The site on this target, a dodecin domain-containing protein from the Terrabacteria group, posed a problem of mixed chemistry. Its strands, neighbouring helix and loops interspersed acidic and basic side chains with alanines, a methionine and a tryptophan. The binder, a nanobody, had to cover nonpolar surface while accommodating the charges beside it.

Target sequence: MPARRRPSAPGAVVRLLDAAGSSPEGWEAAVIDAVRSSRKDVRAPIGVEISRQWADLDAGRVAMYRVAVRIAYRQELKAPSRRSS

Starting nanobody: QVQLVESGGGLVQAGGSLRLSCAASGSITNVISMGWYRQAPGKQRELVAAITASGITYYADSVKGRFTISRDNAKNTVYLQMNSLKPGDTAVYYCNLALLRDGEFQTYWGQGTQVTVSS

A model of the two together, with the target as the first chain:
């Protein structure tokens, strides 16, 4: 079977963005908060890695769940506009 | 270093309104939440309201529909509008700010402002 090679496409790379979030409702909600806070910089996240978790305690109870994350996303590389001359 | 200064507390009759303010100053970056807690004498401190990095708000059940948290990012200030106040809202109200700096979570507290609701 012939091997298929695709040319290097300039169309997309995977980028990482650091973000942080919080929620009193739990760890997943804190992650969602972090992702939402980055929406201006990230349109189509494909993954999240939690790099740190921390819970504020108040009188022995969790008051706030906090996360620091790295968000993976694809960034499309745009070709320059074509000019006629 | 971050410093939080609360204002707007006082004495008000039941059914009245107050607006609390909390101004943050110092080295403020990567704020991940701001909020209000309260503590009445002999009670545990409780979360009253919070606003997160994405702008989502949370409220204790006892204040939903009466209190509104808001934030002015340009002034690093959080507000708590308290309407339809009840004697059970009497407490010291504390501002809280959490941030991420150099990979570490840091949490700051104001010194508190007294709210007293008379019958």
């Amino acid at each position: 079977m012939p091997a298929r090679r695709r040319p290097s496409a300039p169309g997309a790379v995977v980028r990482l963005l650091d973000a942080a979030g919080s929620s009193p409702e739990g760890w997943e909600a804190a992650v969602i908060d972090a992702v939402r806070s980055s929406r201006k910089d990230v349109r189509a996240p494909i993954g999240v890695e939690i790099s740190r978790q921390w819970a504020d305690l108040d009188a022995g109870r969790v008051a706030m769940y906090r996360v620091a994350v790295r968000i993976a996303y694809r960034q499309e590389l745009k070709a320059p506009s074509r000019r006629s001359s | 270093q971050v410093q939080l200064v609360e204002s707007g507390g006082g004495l008000v009759q039941a059914g009245g309104s107050l607006r609390l303010s909390c101004a943050a100053s110092g080295s403020i970056t990567n704020v991940i939440s701001m909020g209000w807690y309260r503590q009445a004498p002999g009670k545990q401190r409780e979360l009253v309201a919070a606003i997160t990095a994405s702008g989502i708000t949370y409220y204790a059940d006892s204040v939903k529909g009466r209190f509104t948290i808001s934030r002015d990012n340009a002034k690093n200030t959080v507000y708590l509008q308290m309407n339809s106040l009840k004697p059970g809202d009497t407490a010291v109200y504390y501002c809280n700010l959490a941030l991420l700096r150099d990979g570490e979570f840091q949490t700051y507290w104001g010194q508190g402002t007294q709210v007293t609701v008379s019958s």

All structures and changes in binding described here were computed, not measured. Numbering runs sequentially along each chain and follows no antibody scheme. Each variant was compared with its parent, the best design up to that point.

## Positions 96 and 98

Given N96F/A98F, the binder was predicted to bind worse. In CDR3, Ala98 had rested against the target's Arg66, which Asn96 only grazed. The variant could not be placed reliably on the target, perhaps because the rings crowded that arginine.

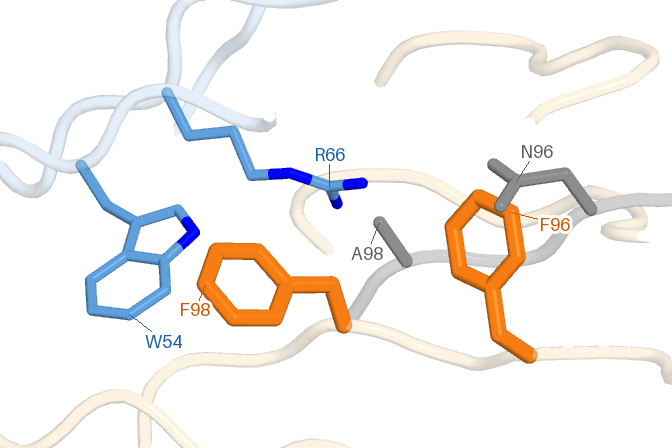
N96F/A98F near the target's Trp54 and Arg66, with old side chains gray, new ones orange and target residues blue. The close-ups each come from a single predicted structure, whose polar contacts are dashed; the discussion ignores those that don't recur across predictions.

## Positions 33 and 54

The S33N/S54D variant was predicted to bind less tightly than the parent. Ser33 in CDR1 had hydrogen-bonded to the target's Arg66, and Ser54 in CDR2 to the target's Asp33. No dependable binding geometry emerged. Facing one carboxylate with another was a plausible cause, though Asn33 may have contributed.

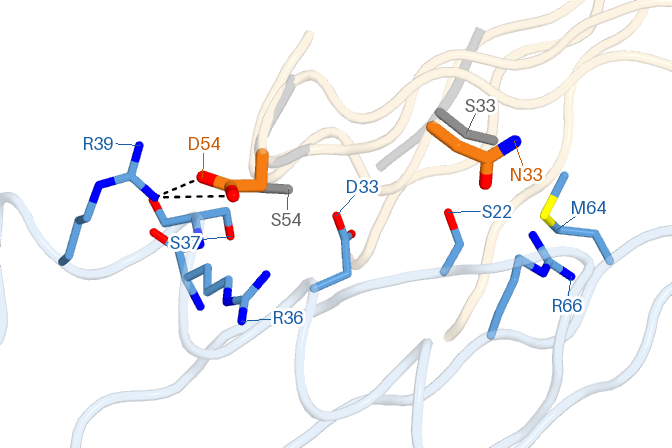
S33N/S54D with the target's Asp33, Arg36 and Arg66.

## Position 105

With F105W, the modelled hold on the target was weaker. Phe105 in CDR3 had lain against the target's Arg52, Trp54, Arg66, Val67 and Ala68. Tryptophan kept these neighbours and added Gln53, but the binder's Tyr58 lost its hydrogen bond to the target's Ser23. The larger ring may have shifted the whole binder.

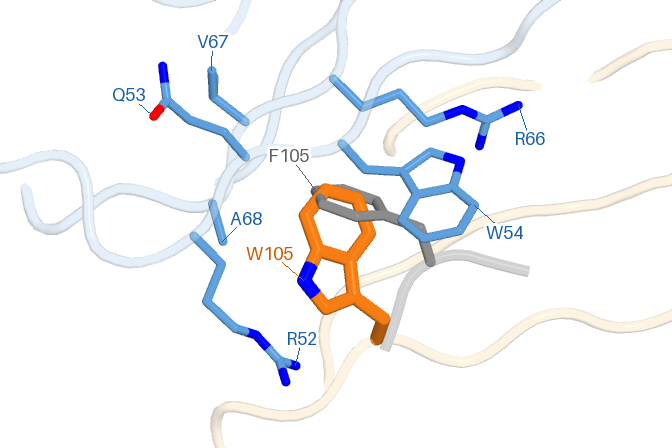
F105W among the target's Arg52, Gln53, Trp54 and Arg66.

## Position 50

Relative to the parent, A50V gave a roughly equivalent binder in the prediction. Valine in CDR2 pressed against the target's Met64, which alanine had hardly reached, while the binder's Ala98 lost touch with the target's Arg66. The extra nonpolar contact brought no clear gain, and Ala50 stayed.

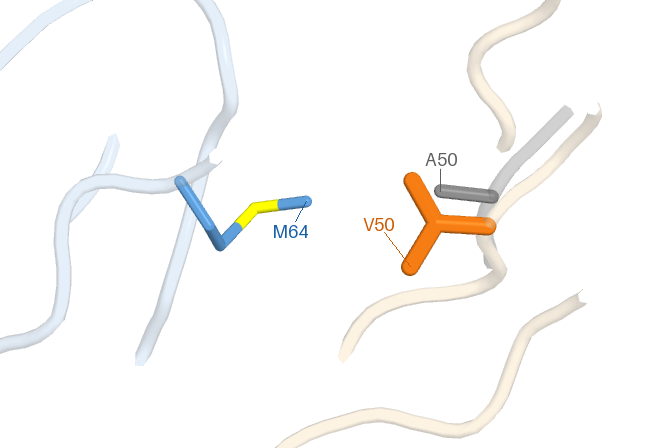
A50V beside the target's Met64.

## Positions 32 and 105

Per the model, I32K/F105Y probably impaired recognition severely. Ile32 in CDR1 had leaned on the target's Ala20 and Arg66, and the variant's placement was uncertain. Lysine might have been repelled by that arginine, or tyrosine's hydroxyl might have suited the Phe105 site poorly.

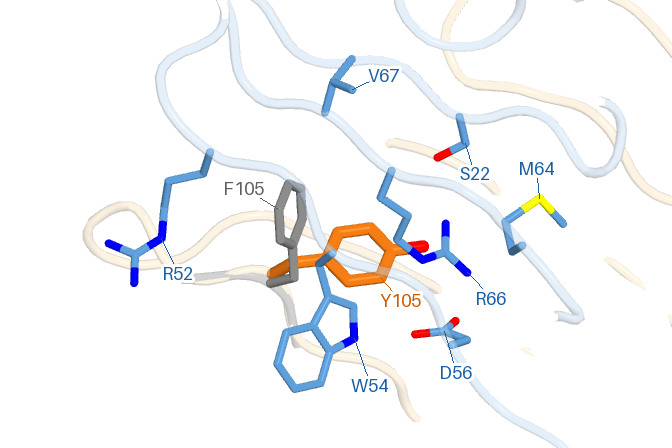
F105Y, with the variant laid onto the parent's pose, near the target's Arg52, Trp54 and Arg66.

## Position 107

With T107N, the binder was expected to bind better. Threonine in CDR3 had only brushed the target's Asp56 and Arg66, whereas asparagine hydrogen-bonded to Asp56. Its neutral amide, reaching farther than threonine's hydroxyl, probably suited this spot between opposite charges. Although the binder's Ala98 slipped off Arg66, the variant became the parent.

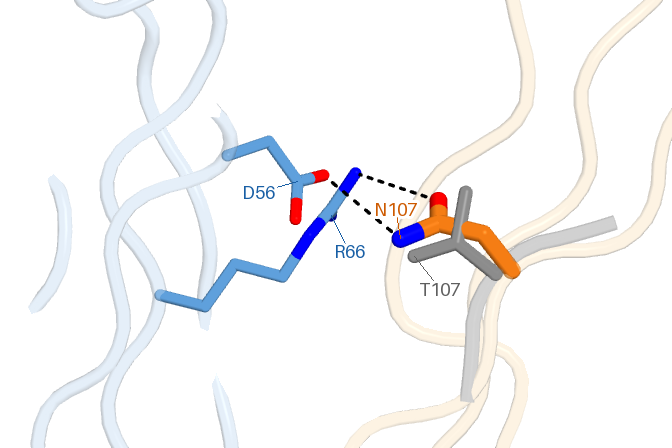
T107N beside the target's Asp56 and Arg66.

## Positions 52 and 96

The T52D/N96I variant was predicted to bind far less tightly and had no trustworthy pose. Thr52 in CDR2 had hydrogen-bonded to the target's Asp33, so an aspartate there risked repulsion. The effect of isoleucine replacing Asn96, at the fringe of the target's Arg66, could not be separated out.

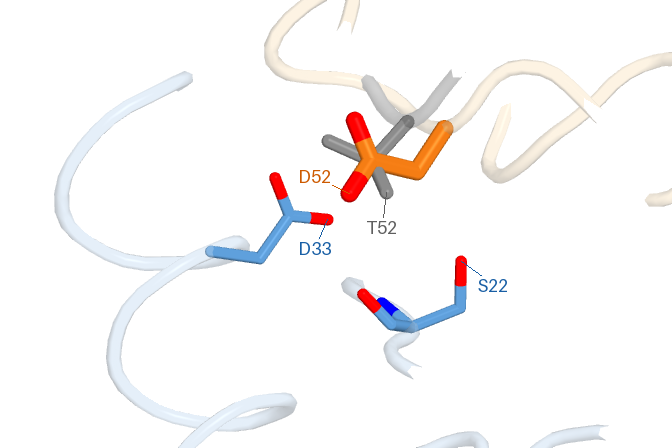
T52D near the target's Ser22 and Asp33.

## Positions 33 and 100

In the S33Q/L100Y variant, the computed hold was weaker. Gln33 gave up serine's hydrogen bond to the target's Arg66, bonding to Ser22 and touching Met64 instead. Tyr100 in CDR3 extended leucine's contact with the target's Ala20 to Arg52 and Ala68. However, the framework's Arg45 lost its salt bridge to the target's Asp58, and the new contacts apparently did not compensate.

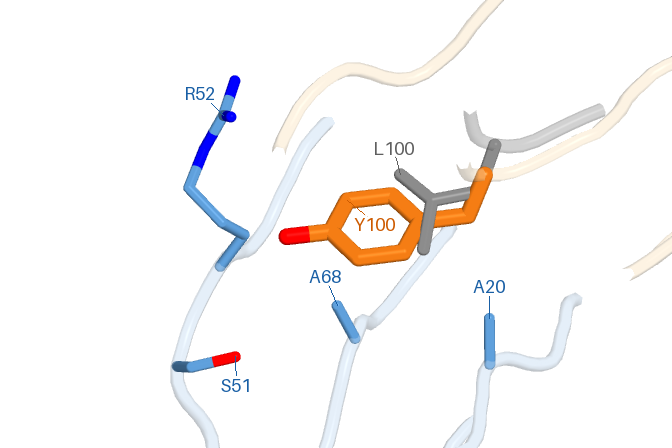
L100Y near the target's Ala20, Arg52 and Ala68.

## Positions 52 and 102

T52V/D102G made the nanobody a better predicted binder and was carried forward. Val52 gave up threonine's hydrogen bond to the target's Asp33 but nestled against both Asp33 and Ser22, suggesting that fit mattered more than the hydroxyl. Position 102 in CDR3 had no lasting target contact before or after, though glycine could have altered the loop's conformation. Neither substitution could be credited alone.

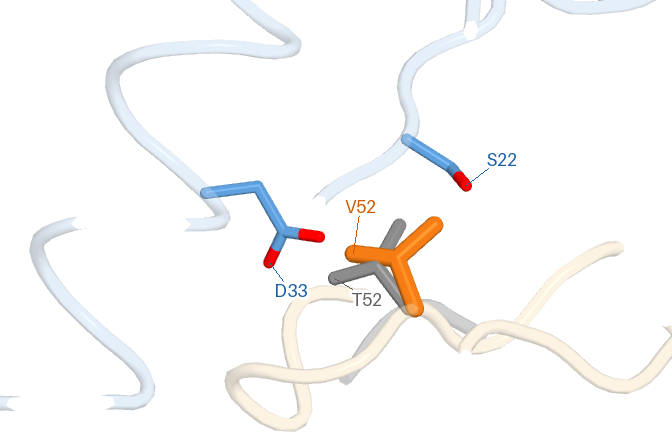
T52V with the target's Ser22 and Asp33.

## Positions 32 and 56

According to the model, I32V/I56K probably enhanced recognition. In the parent, Ile32 touched only the target's Ala20. Val32 also met Arg66 and made a backbone hydrogen bond to Ser22, perhaps because the shorter side chain let CDR1 approach more closely. Lys56 in CDR2 abandoned isoleucine's contact with the target's Arg36 and merely skimmed Glu25. Both were kept, their separate contributions unknown.

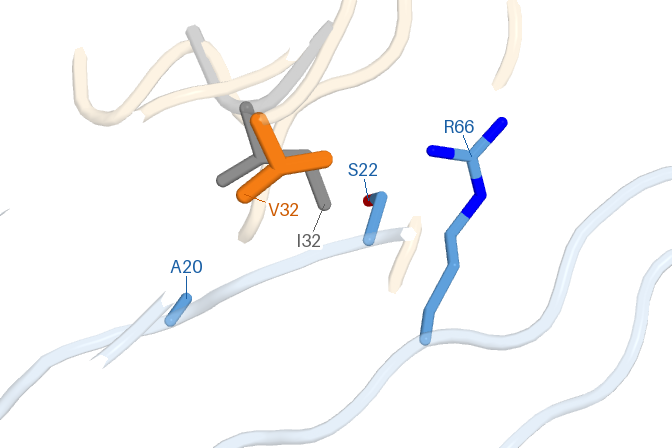
I32V with the target's Ala20, Ser22 and Arg66.

## Positions 98 and 105

Given A98Q/F105R, the binder was expected to bind far worse. Gln98 hydrogen-bonded to the target's Trp54, Asp56 and Arg66, where alanine had made little contact. Arg105, however, retained only Trp54 of phenylalanine's partners, and the binder's Asn107 lost its bond to Asp56. A positive charge probably fitted badly between the target's arginines.

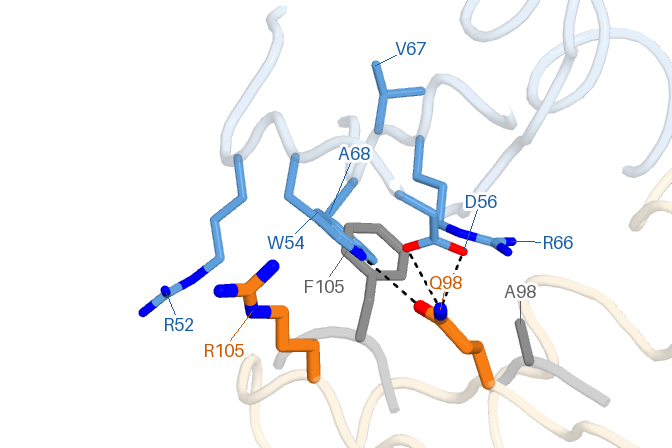
A98Q/F105R among the target's Arg52, Trp54, Asp56 and Arg66.

## Position 103

The G103R variant was predicted to bind about as tightly as the parent and was not adopted. This CDR3 position hydrogen-bonded to the target's Arg52 through its backbone, which arginine could do as well as glycine. The binder's Glu104 and Phe105 lost their contacts with Arg52 at no evident cost.

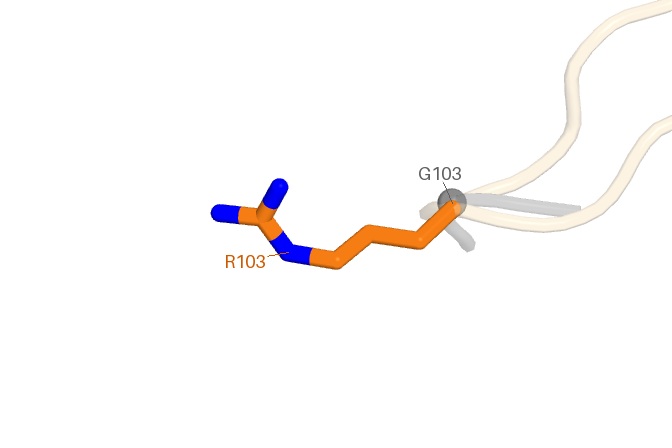
G103R, with no target residue close enough to be drawn.

## Positions 58 and 100

With Y58A/L100Y, the predicted hold was essentially unchanged, so the parent stayed. Ala58 in CDR2 still touched the target's Pro24 but lost tyrosine's hydrogen bond to Ser23 and contact with Glu25. Tyr100 settled onto the target's Ala20 and Ala68, which leucine had scarcely met. Either the changes offset each other or neither mattered much.

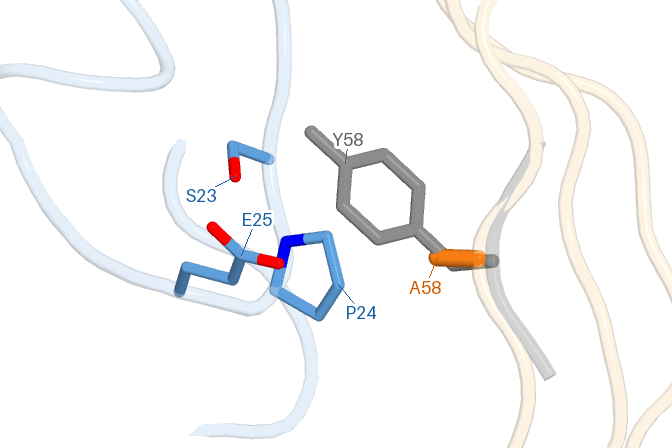
Y58A beside the target's Ser23, Pro24 and Glu25.

## Positions 52 and 107

Relative to the parent, V52I/N107D gave a much poorer binder in the model. Ile52 added the target's Met64 to valine's contacts. Asp107 formed a salt bridge with the target's Arg66 but put a negative charge beside Asp56, asparagine's former partner. The binder's Ser33 and Arg45 also lost their polar links to the target. Repulsion was a likely culprit, although isoleucine was not tested separately.

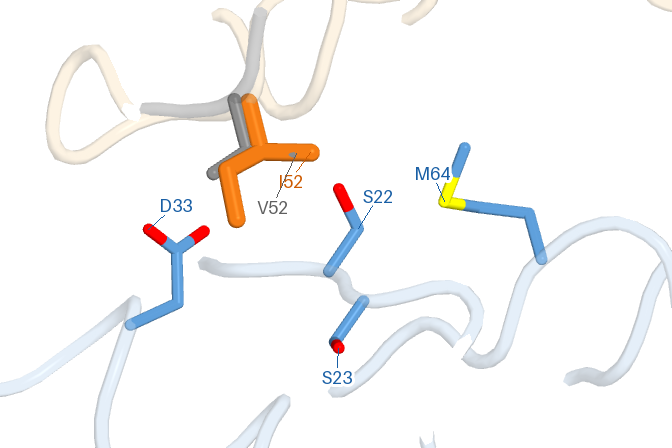
V52I near the target's Ser22, Asp33 and Met64.

## Positions 33 and 58

Per the model, S33L/Y58R probably impaired recognition greatly, and no convincing complex was found. Leucine could not reproduce Ser33's hydrogen bond to the target's Arg66, and arginine replaced the ring that had covered the target's Pro24. Since losing Tyr58 had been tolerated alongside L100Y, suspicion fell more on position 33.

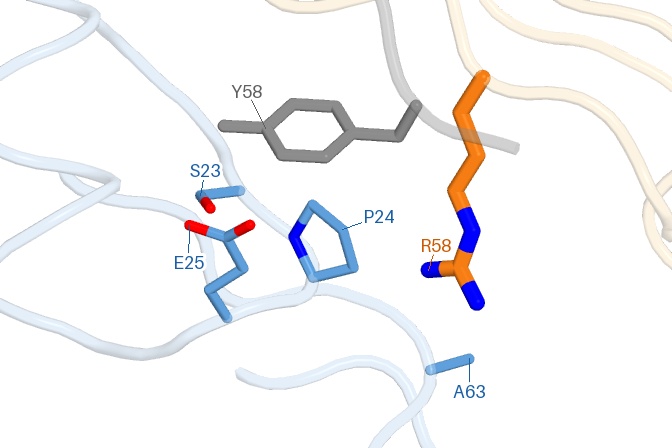
Y58R near the target's Ser23, Pro24 and Glu25.

## Positions 52 and 56

With V52L/K56G, the binder was expected to bind about the same, and the parent was retained. Leu52 touched the target's Ser22 and Asp33 as valine had, while Gly56 gave up lysine's faint contact with the target's Glu25. This suggested that position 52 could hold a larger aliphatic group and that Lys56 contributed little.

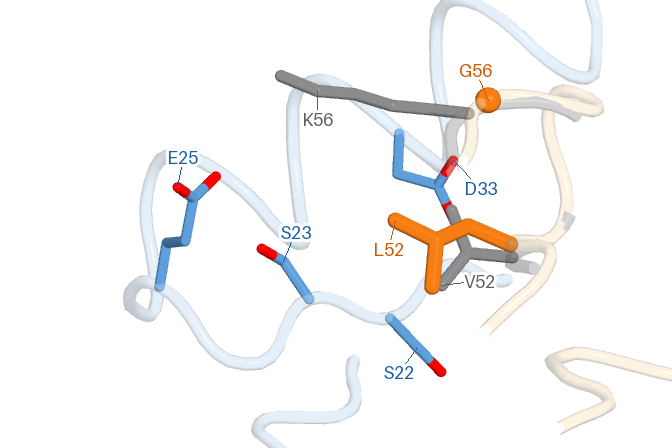
V52L/K56G with the target's Ser22, Glu25 and Asp33.

## Positions 33 and 105

The S33K/F105Y variant was computed to bind far less tightly, with no credible pose. Lysine put a positive charge where serine had bonded to the target's Arg66. Tyr105 had also appeared in an earlier poor variant, but each time with a new lysine, so its own effect remained unresolved.

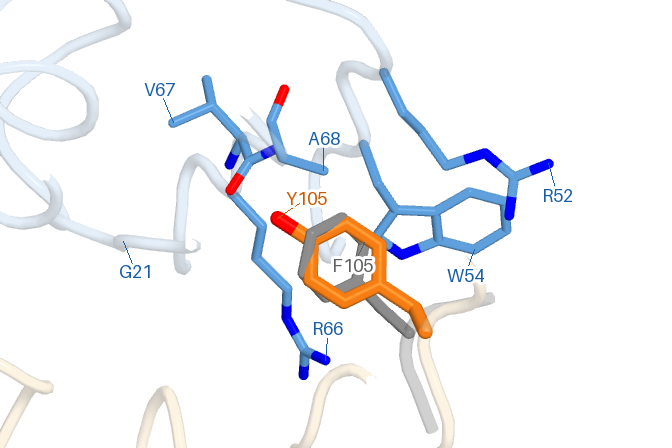
F105Y among the target's Arg52, Trp54, Arg66 and Val67.

## Position 105 again

With F105Q, the modelled hold was far weaker. Glutamine kept only the target's Arg66 among the ring's partners, and the binder's Val32 lost its contacts with the target's Ser22 and Arg66. This single substitution suggested that a flexible, polar side chain could not replace phenylalanine's flat, nonpolar face.

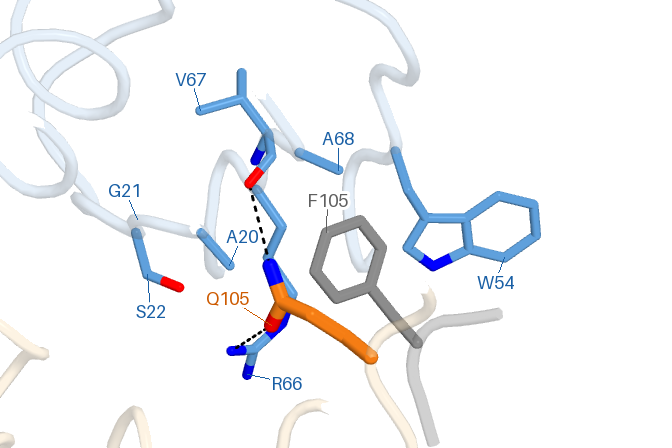
F105Q near the target's Trp54, Arg66, Val67 and Ala68.

## The resulting design

The best design carried I32V/T52V/I56K/D102G/T107N. It was predicted to bind far better than the starting nanobody, with a confidently modelled interface.

Final nanobody: QVQLVESGGGLVQAGGSLRLSCAASGSITNVVSMGWYRQAPGKQRELVAAIVASGKTYYADSVKGRFTISRDNAKNTVYLQMNSLKPGDTAVYYCNLALLRGGEFQNYWGQGTQVTVSS

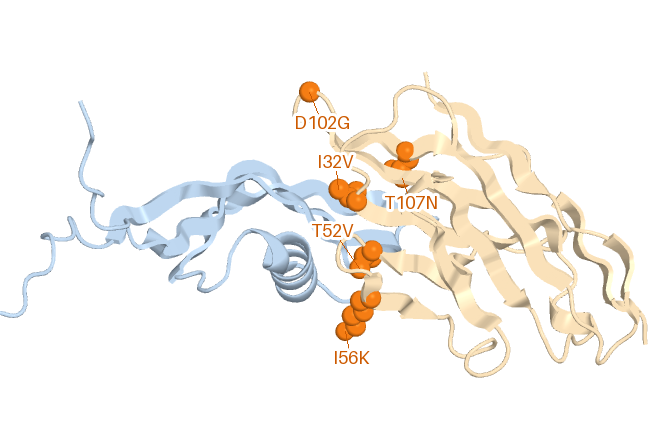
The whole final complex, with the target pale blue, the binder pale orange and side chains that differ from the start as orange spheres.

## What the target wanted

The predictions favored phenylalanine at binder position 105, against the target's Trp54 and flanking arginines, and neutral asparagine at 107, bonded to the target's Asp56. They favored compact side chains in CDR1 and CDR2: valine at 32 and 52, and serine at 33 and 54 for hydrogen bonds to the target's Arg66 and Asp33, respectively. The evidence for these compact residues came from paired substitutions. Salt bridges from the binder's Arg45 and Glu104 to the target's Asp58 and Arg52 completed the interface, while binder positions 50, 56, 58, 100 and 103 tolerated some change.

The predictions argued against a larger ring or a polar chain at 105 and, less certainly, against enlarging Ser33 or crowding 96 and 98 with rings. Variants that put like charges together also fared poorly, whether acids at 52, 54 or 107 near the target's aspartates or bases at 32, 33 or 105 near its Arg66.